# Editing a nanobody against a DUF2249 protein

The target is a DUF2249 domain-containing protein from Holophagaceae, possibly just one domain of it: MTLPPWFDPAQVILSVDVTAMLAKGVHPLQAVRDTLDACAPGSIVELRSTFEPAPLLEVFRGLGMEVWCEGGPGAFHTCIRKSG

The starting nanobody is: QVQLQESGGGSVQPGGSLTLSCAASGYISSFEGIGWFRQAPGKENEGVAAIIPVFDVITYADSVKGRFTISRDNAKDTVYLRMNSLKPEDTAIYYCASWDLFGPPNDEYTYWGQGTQVTVSS

Backbone model:
Amino acid sequence: MTLPPWFDPAQVILSVDVTAMLAKGVHPLQAVRDTLDACAPGSIVELRSTFEPAPLLEVFRGLGMEVWCEGGPGAFHTCIRKSG
Amino acid sequence: QVQLQESGGGSVQPGGSLTLSCAASGYISSFEGIGWFRQAPGKENEGVAAIIPVFDVITYADSVKGRFTISRDNAKDTVYLRMNSLKPEDTAIYYCASWDLFGPPNDEYTYWGQGTQVTVSS
Repeated sequence: MTLPPWFDPAQVILSVDVTAMLAKGVHPLQAVRDTLDACAPGSIVELRSTFEPAPLLEVFRGLGMEVWCEGGPGAFHTCIRKSG
Repeated sequence: QVQLQESGGGSVQPGGSLTLSCAASGYISSFEGIGWFRQAPGKENEGVAAIIPVFDVITYADSVKGRFTISRDNAKDTVYLRMNSLKPEDTAIYYCASWDLFGPPNDEYTYWGQGTQVTVSS
């Protein structure tokens, strides 16, 4: 598994499996929004999803965040770092 | 399955204004994108304006920025596109759409209206 060059595991404050979180009745984007609203610059959120979330990546890029996504069919890994 | 219905299209002279409406048959989640796309004759479909409610994001195509305004009436599940300073280049069929932020493009989670014609000519 590759990771972005700016990845720092000590800075990861949320890791989301989209399918698992939906099964718990919490929408993953609510958790992401709440976390990013509260966190310090440099904080990292991870998402795992079954499809490449291209529309979501464009949203985060438009918000000025650093975005990385890699994967294949059924398993995509997205990392988002809040800019500071 | 959500059904989307556009209205408000028509013919107008250059510099005129129109407001398009998109009524949804069901609730569109704040975790989905909703917005407007257009297709002019002989051209590719292009995004015009979108709302991503969960992040309080509104986006516009560069070609319409400053002239068009997208808004949403949460009480009525209706999205509007106010179009001012219309130009002949804005002539197109305008489509309302909603989409899942996690899904691939053009999949079963993207819903389209039937379209409404906007014609800008003297």

Residues are numbered sequentially along each chain, not by an antibody scheme. All structures and outcomes here come from a prediction model, so real binding may differ.

The nanobody sits on a largely hydrophobic surface. In CDR1, Phe31 lies against the target's His27, Leu29 and Gln30. In CDR2, Phe55 covers target Leu29, Arg33, Leu56, Val59 and Phe60, while Asp56 forms a salt bridge with that arginine. In CDR3, Phe102 nestles among target Val18, Pro28, Leu29 and Leu56.

Each candidate is made from the current lead, initially this design, and compared with it. Edits always name nanobody residues.

1. What comes of Val54 to Ala, Phe55 to Tyr, Val57 to Glu and Gly103 to Arg? Result: the modelled interface deteriorates sharply, and the nanobody cannot be placed reliably. Tyr55 adds a hydroxyl to a ring in mostly oily surroundings, and Glu57 puts charge where valine met the target's Leu63. Either could be costly.

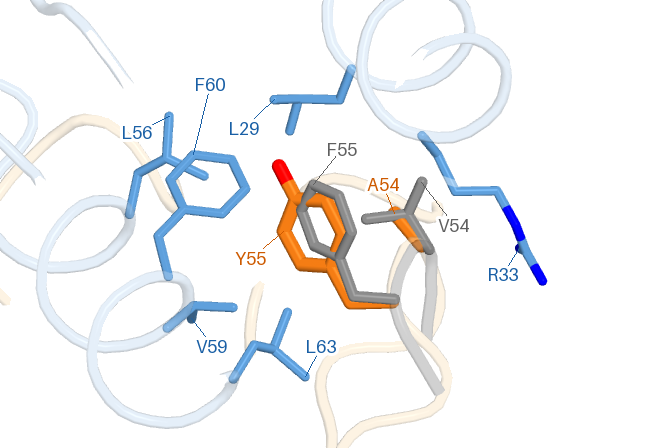
Phe55 to Tyr and Val54 to Ala, overlaid on the earlier pose near target Leu29, Arg33 and Phe60, with old side chains gray, new ones orange and target residues blue. In every panel, a dashed line is a polar contact in that particular model; the text counts only contacts that most of the models share.

2. How about Glu32 to Tyr, Val54 to Ala and Gly103 to Arg? Result: the modelled interface holds roughly level, so the lead stays. Ala54 still touches target Leu29 but loses the backbone hydrogen bond to Arg33. Arg103 reaches target Leu22, Tyr32 finds no steady partner, and nearby gains and losses seem to cancel. That shifts suspicion for candidate 1 toward Tyr55 and Glu57.

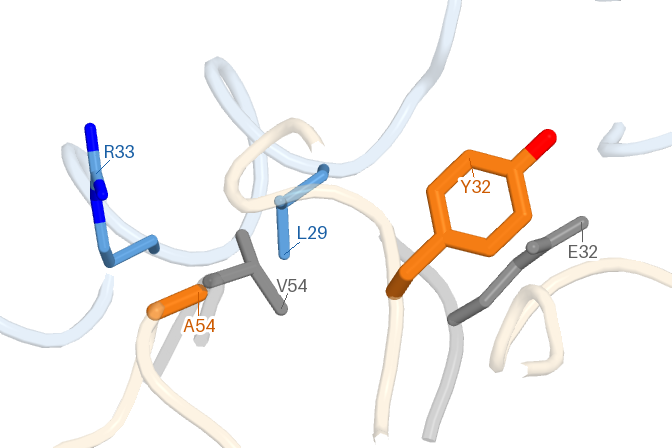
Val54 to Ala and Glu32 to Tyr, with target Leu29 and Arg33.

3. What do Val57 to Phe, Leu101 to Pro and Gly103 to Phe do? Result: a large deterioration, with no dependable pose. Leu101 lay against the target's Leu29 and Leu56. Proline is shorter and constrains the backbone, which may distort CDR3, though the new rings could also crowd the site.

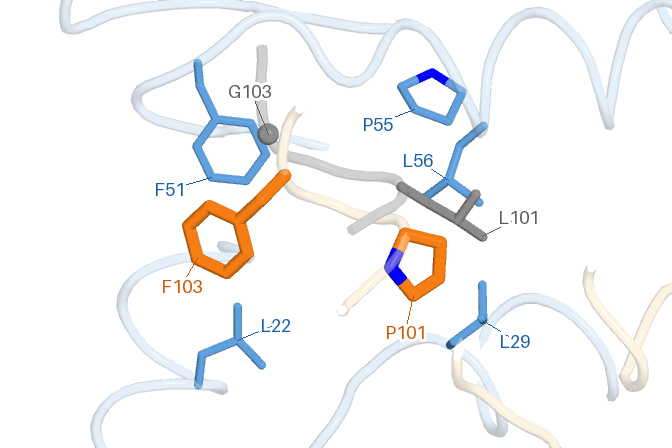
Leu101 to Pro and Gly103 to Phe, with target Leu29, Phe51 and Leu56.

4. Next, what of Phe31 to Leu, Ile52 to Val, Phe55 to Met and Asp56 to Ser? Result: the modelled interface deteriorates badly, leaving the placement uncertain. Both aromatic rings beside target Leu29 disappear, along with the charge that paired with Arg33. Staying hydrophobic may not replace their shape.

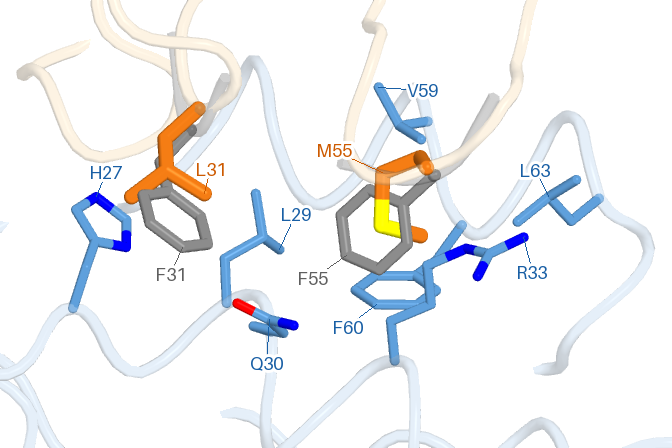
Phe55 to Met and Phe31 to Leu, with target His27, Leu29 and Phe60.

5. Where do Phe102 to Met, Gly103 to Met and Pro104 to Phe lead? Result: to a steep deterioration and no credible docking. A flexible chain replaces the ring between target Val18 and Leu56, and the proline against target Phe51 goes too. The loop may lose both fit and rigidity.

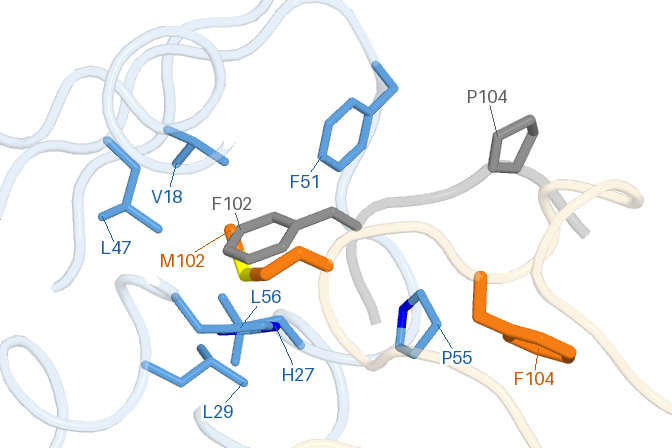
Phe102 to Met and Pro104 to Phe, with target Val18, Phe51 and Leu56.

6. What happens with Glu32 to Tyr, Pro53 to Ile and Val57 to Pro? Result: the modelled interface deteriorates greatly, and no pose can be trusted. Tyr32 was tolerated earlier, and Pro53 had no steady target contact. Removing one proline and adding another may reshape CDR2, including Val57's contact with target Leu63.

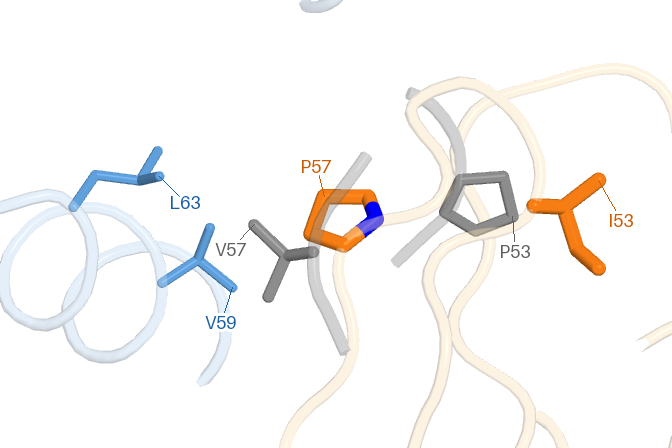
Val57 to Pro and Pro53 to Ile, overlaid on the earlier pose near target Val59 and Leu63.

7. What follows from Ile52 to Tyr, Gly103 to Tyr and Pro104 to Trp? Result: the modelled interface improves, and this becomes the current lead. Tyr52 keeps the contact with target Val59 and adds a hydrogen bond to Glu58. Tyr103 rests on target Phe51, which glycine only grazed, while Trp104 meets Pro55 instead of Phe51. Aromatic faces suit such ring-shaped partners, but the credit cannot be divided.

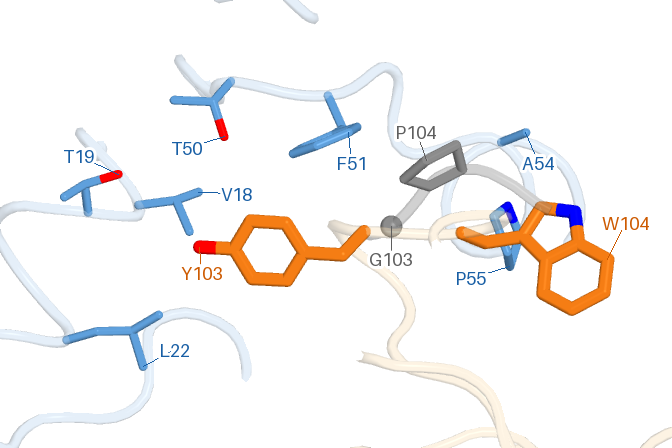
Gly103 to Tyr and Pro104 to Trp, with target Leu22, Phe51 and Pro55.

8. How do Tyr52 to Val, Phe102 to Trp and Tyr103 to Trp fare? Result: the deterioration is severe, and the model finds no convincing placement. Valine cannot keep the hydrogen bond to target Glu58, and tryptophan may be too broad for Phe102's niche beside target Pro28.

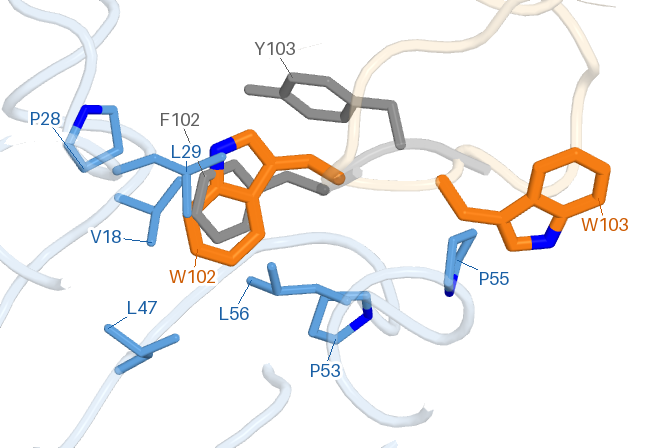
Phe102 to Trp and Tyr103 to Trp, with target Val18, Pro28 and Leu56.

9. What about Phe31 to Asp, Trp99 to Arg and Tyr103 to Arg? Result: the modelled interface deteriorates heavily, without a reliable pose. Charges replace the rings that met target Leu29, Pro55 and Phe51, surfaces that offer little in return for stripping water from a charge. Candidate 2 tolerated Arg103, so the other edits look likelier causes.

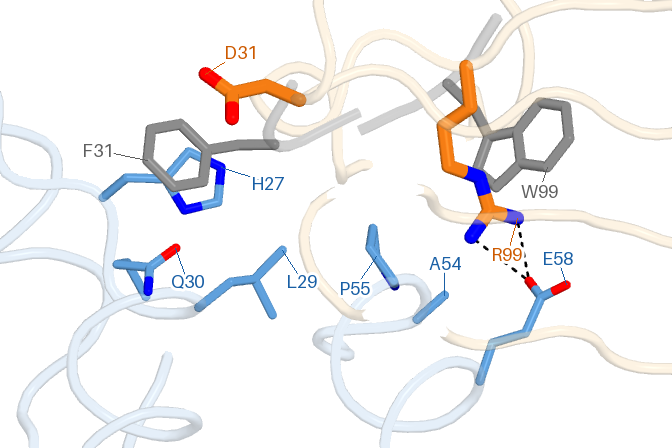
Trp99 to Arg and Phe31 to Asp, with target His27, Leu29 and Pro55.

10. What is the effect of Tyr52 to Ile, Val57 to Pro, Tyr103 to Gly and Asn106 to Asp? Result: a major deterioration, with the docking unresolved. The tyrosines that met target Glu58 and Phe51 revert to their starting residues, and Asn106, also against Phe51, becomes charged. Pro57 recurs from candidate 6 and may again disturb CDR2.

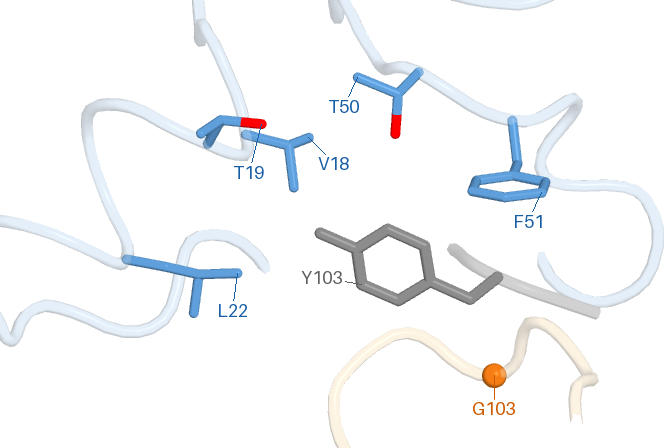
Tyr103 to Gly, overlaid on the earlier pose near target Leu22 and Phe51.

11. And Phe31 to Asn, Tyr52 to Ile and Tyr103 to Arg? Result: the modelled interface deteriorates sharply, and the nanobody's position is unclear. Ile52 and Arg103 have both appeared in well-placed designs. That points tentatively to Asn31, small and polar where a ring covered target His27 and Leu29.

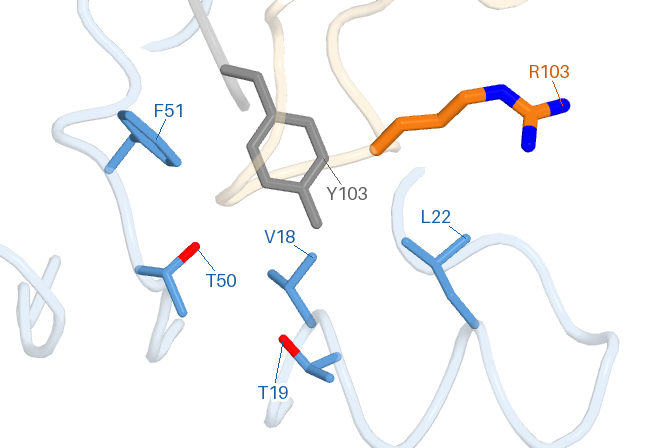
Tyr103 to Arg, overlaid on the earlier pose near target Leu22 and Phe51.

12. What do Phe102 to Met, Tyr103 to Thr and Trp104 to Phe bring? Result: a large deterioration, although a pose survives. Met102 keeps target Val18 and Leu56 but trades Pro28 and Leu29 for His27 and Leu47. Thr103 and Phe104 retain their partners with smaller side chains, and the nanobody's Val54 loses target Leu29. Thinner coverage of that leucine may contribute.

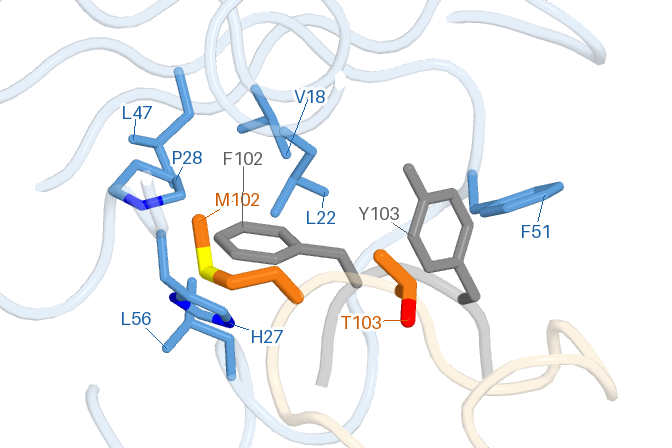
Phe102 to Met and Tyr103 to Thr, with target Pro28, Leu47 and Phe51.

13. How does the design take Tyr52 to Asn, Leu101 to Phe, Trp104 to Arg and Asn106 to Ser? Result: the modelled interface deteriorates badly, with no firm placement. Phe101 may crowd target Leu29 and Leu56, while Asn52 and Arg104 bring polar groups to where rings met Val59 and Pro55.

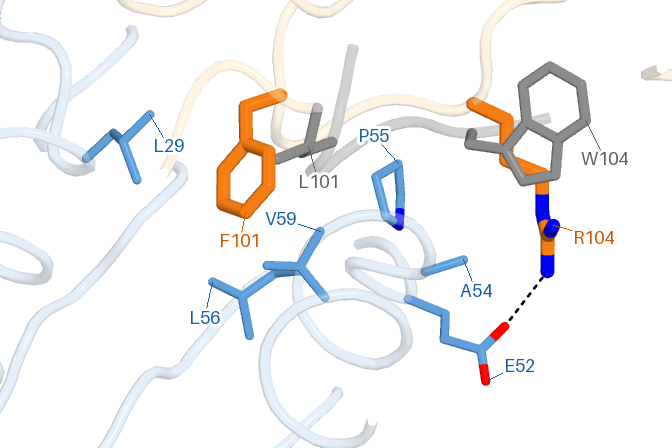
Leu101 to Phe and Trp104 to Arg, with target Leu29, Pro55 and Leu56.

14. What comes of Phe31 to Met, Tyr52 to Phe, Phe102 to Val and Tyr103 to Phe? Result: a steep deterioration, and no trustworthy pose. Phe52 lacks a hydroxyl to offer target Glu58. Probably more important, Met31 and Val102 remove rings that flanked target Leu29.

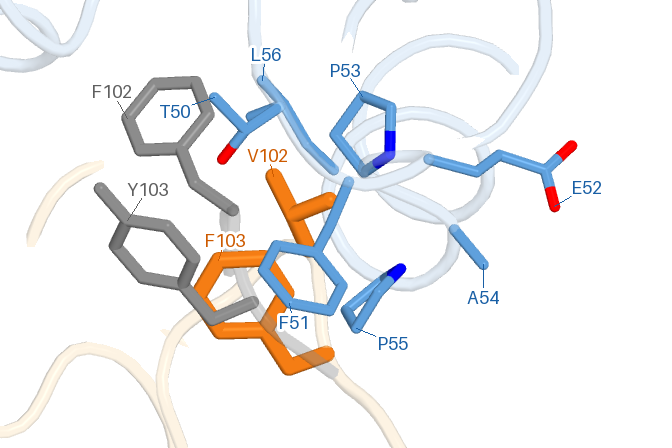
Phe102 to Val and Tyr103 to Phe, overlaid on the earlier pose near target Phe51, Pro55 and Leu56.

15. What happens with Tyr52 to Glu, Phe102 to Trp and Tyr103 to Phe? Result: the modelled interface deteriorates greatly, and docking is uncertain. Glu52 could repel the target's Glu58, its predecessor's hydrogen-bond partner. Trp102 again may overfill the space beside target Val18 and Leu56.

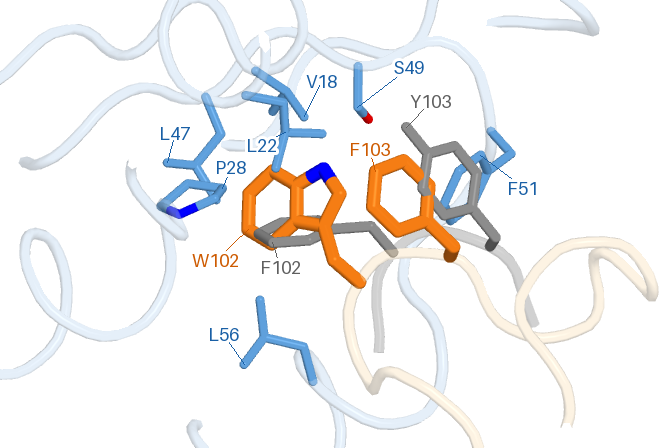
Phe102 to Trp and Tyr103 to Phe, with target Val18, Phe51 and Leu56.

16. How about Phe55 to Leu, Leu101 to Val and Phe102 to Leu? Result: the deterioration is large, with no dependable placement. Each original residue touched target Leu29 and Leu56. The replacements are all hydrophobic but smaller, and probably leave gaps at the centre of the site.

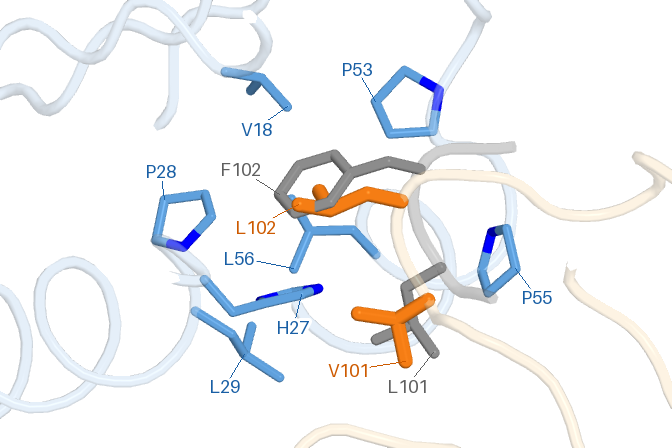
Phe102 to Leu and Leu101 to Val, with target Pro28, Leu29 and Leu56.

17. Where do Tyr52 to Ile, Trp99 to Phe, Tyr103 to Gly and Trp104 to Pro lead? Result: the modelled interface deteriorates severely, and no reliable pose emerges. This is simply the starting design with Phe99, which isolates that edit. Since the start did dock, tryptophan's larger ring seems important, perhaps for covering target Pro55 or bracing CDR3.

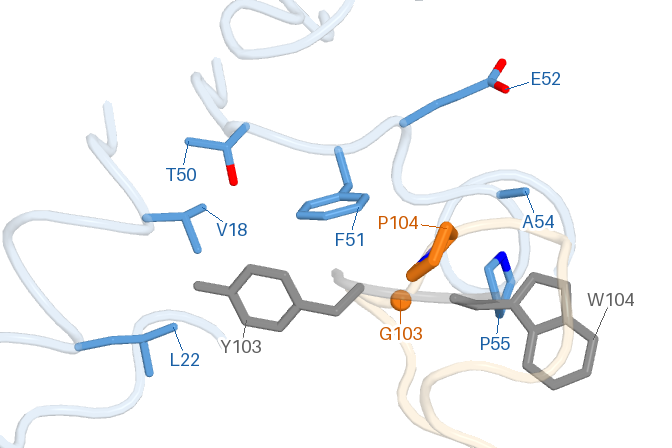
Tyr103 to Gly and Trp104 to Pro, with target Phe51 and Pro55.

18. What of Phe31 to Leu, Tyr52 to Met, Asp100 to Lys and Phe102 to Val? Result: a heavy deterioration, leaving the placement in doubt. The rings at 31 and 102 again leave target Leu29, and the hydrogen bond to Glu58 loses its tyrosine. Asp100 only brushed target Pro55, so contacts say little about its charge reversal.

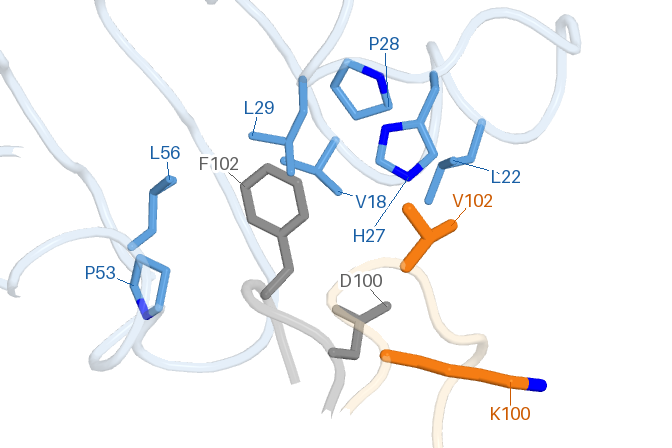
Phe102 to Val and Asp100 to Lys, overlaid on the earlier pose near target Val18, Leu29 and Leu56.

19. What do Tyr52 to Ile, Trp104 to Pro, Pro105 to Ile and Asn106 to Asp do? Result: the modelled interface improves greatly, making this the current lead. Ile52 keeps target Val59 but gives up Glu58. Pro104 returns to target Phe51, and Ile105 covers Pro55, whereas the old proline had no steady contact. Asp106 leaves Phe51, while the nanobody's Tyr109 joins it. Leu101 also gains a backbone-to-backbone hydrogen bond with target Leu56. A better-seated CDR3 is a plausible explanation, though no edit is isolated.

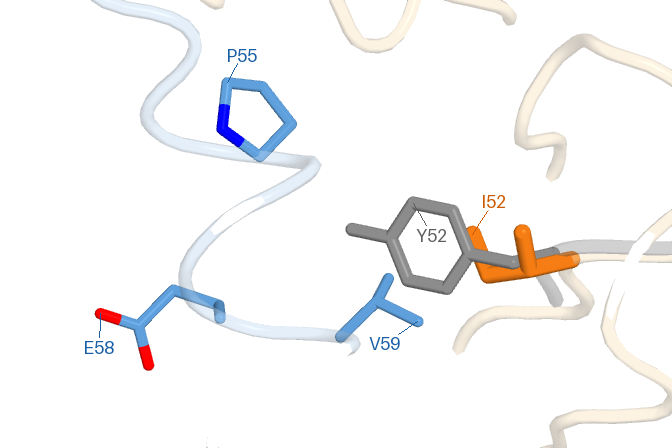
Tyr52 to Ile, with target Pro55, Glu58 and Val59.

Candidate 19 is the best design overall, with a confidently predicted interface far better than the starting one. It carries forward Gly103 to Tyr, Pro105 to Ile and Asn106 to Asp: QVQLQESGGGSVQPGGSLTLSCAASGYISSFEGIGWFRQAPGKENEGVAAIIPVFDVITYADSVKGRFTISRDNAKDTVYLRMNSLKPEDTAIYYCASWDLFYPIDDEYTYWGQGTQVTVSS

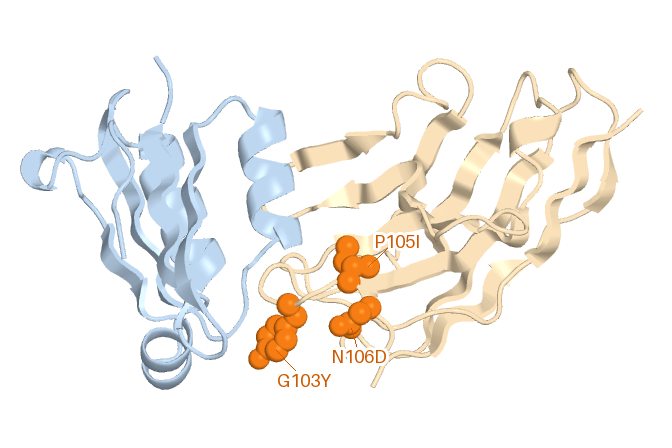
The final complex, with the target pale blue, the nanobody pale orange and side chains that differ from the start as orange spheres.

The predictions favor a closely fitted hydrophobic core over the target's Leu29 and Leu56, supplied by the nanobody's Phe31, Phe55, Leu101 and Phe102. Every candidate that altered one of these fared much worse, although always alongside other edits. Compact hydrophobic residues, Ile52 and Val57, suit target Val59 and Leu63, and the hydrogen bond to Glu58 appears dispensable.

The gains come with fuller coverage of target Phe51 and Pro55. The predictions favor Tyr103, Pro104 and Tyr109 against the former, and Trp99 and Ile105 against the latter. They argue against shrinking Trp99, resizing the core side chains, placing charge on the oily patch or putting proline at 57 or 101.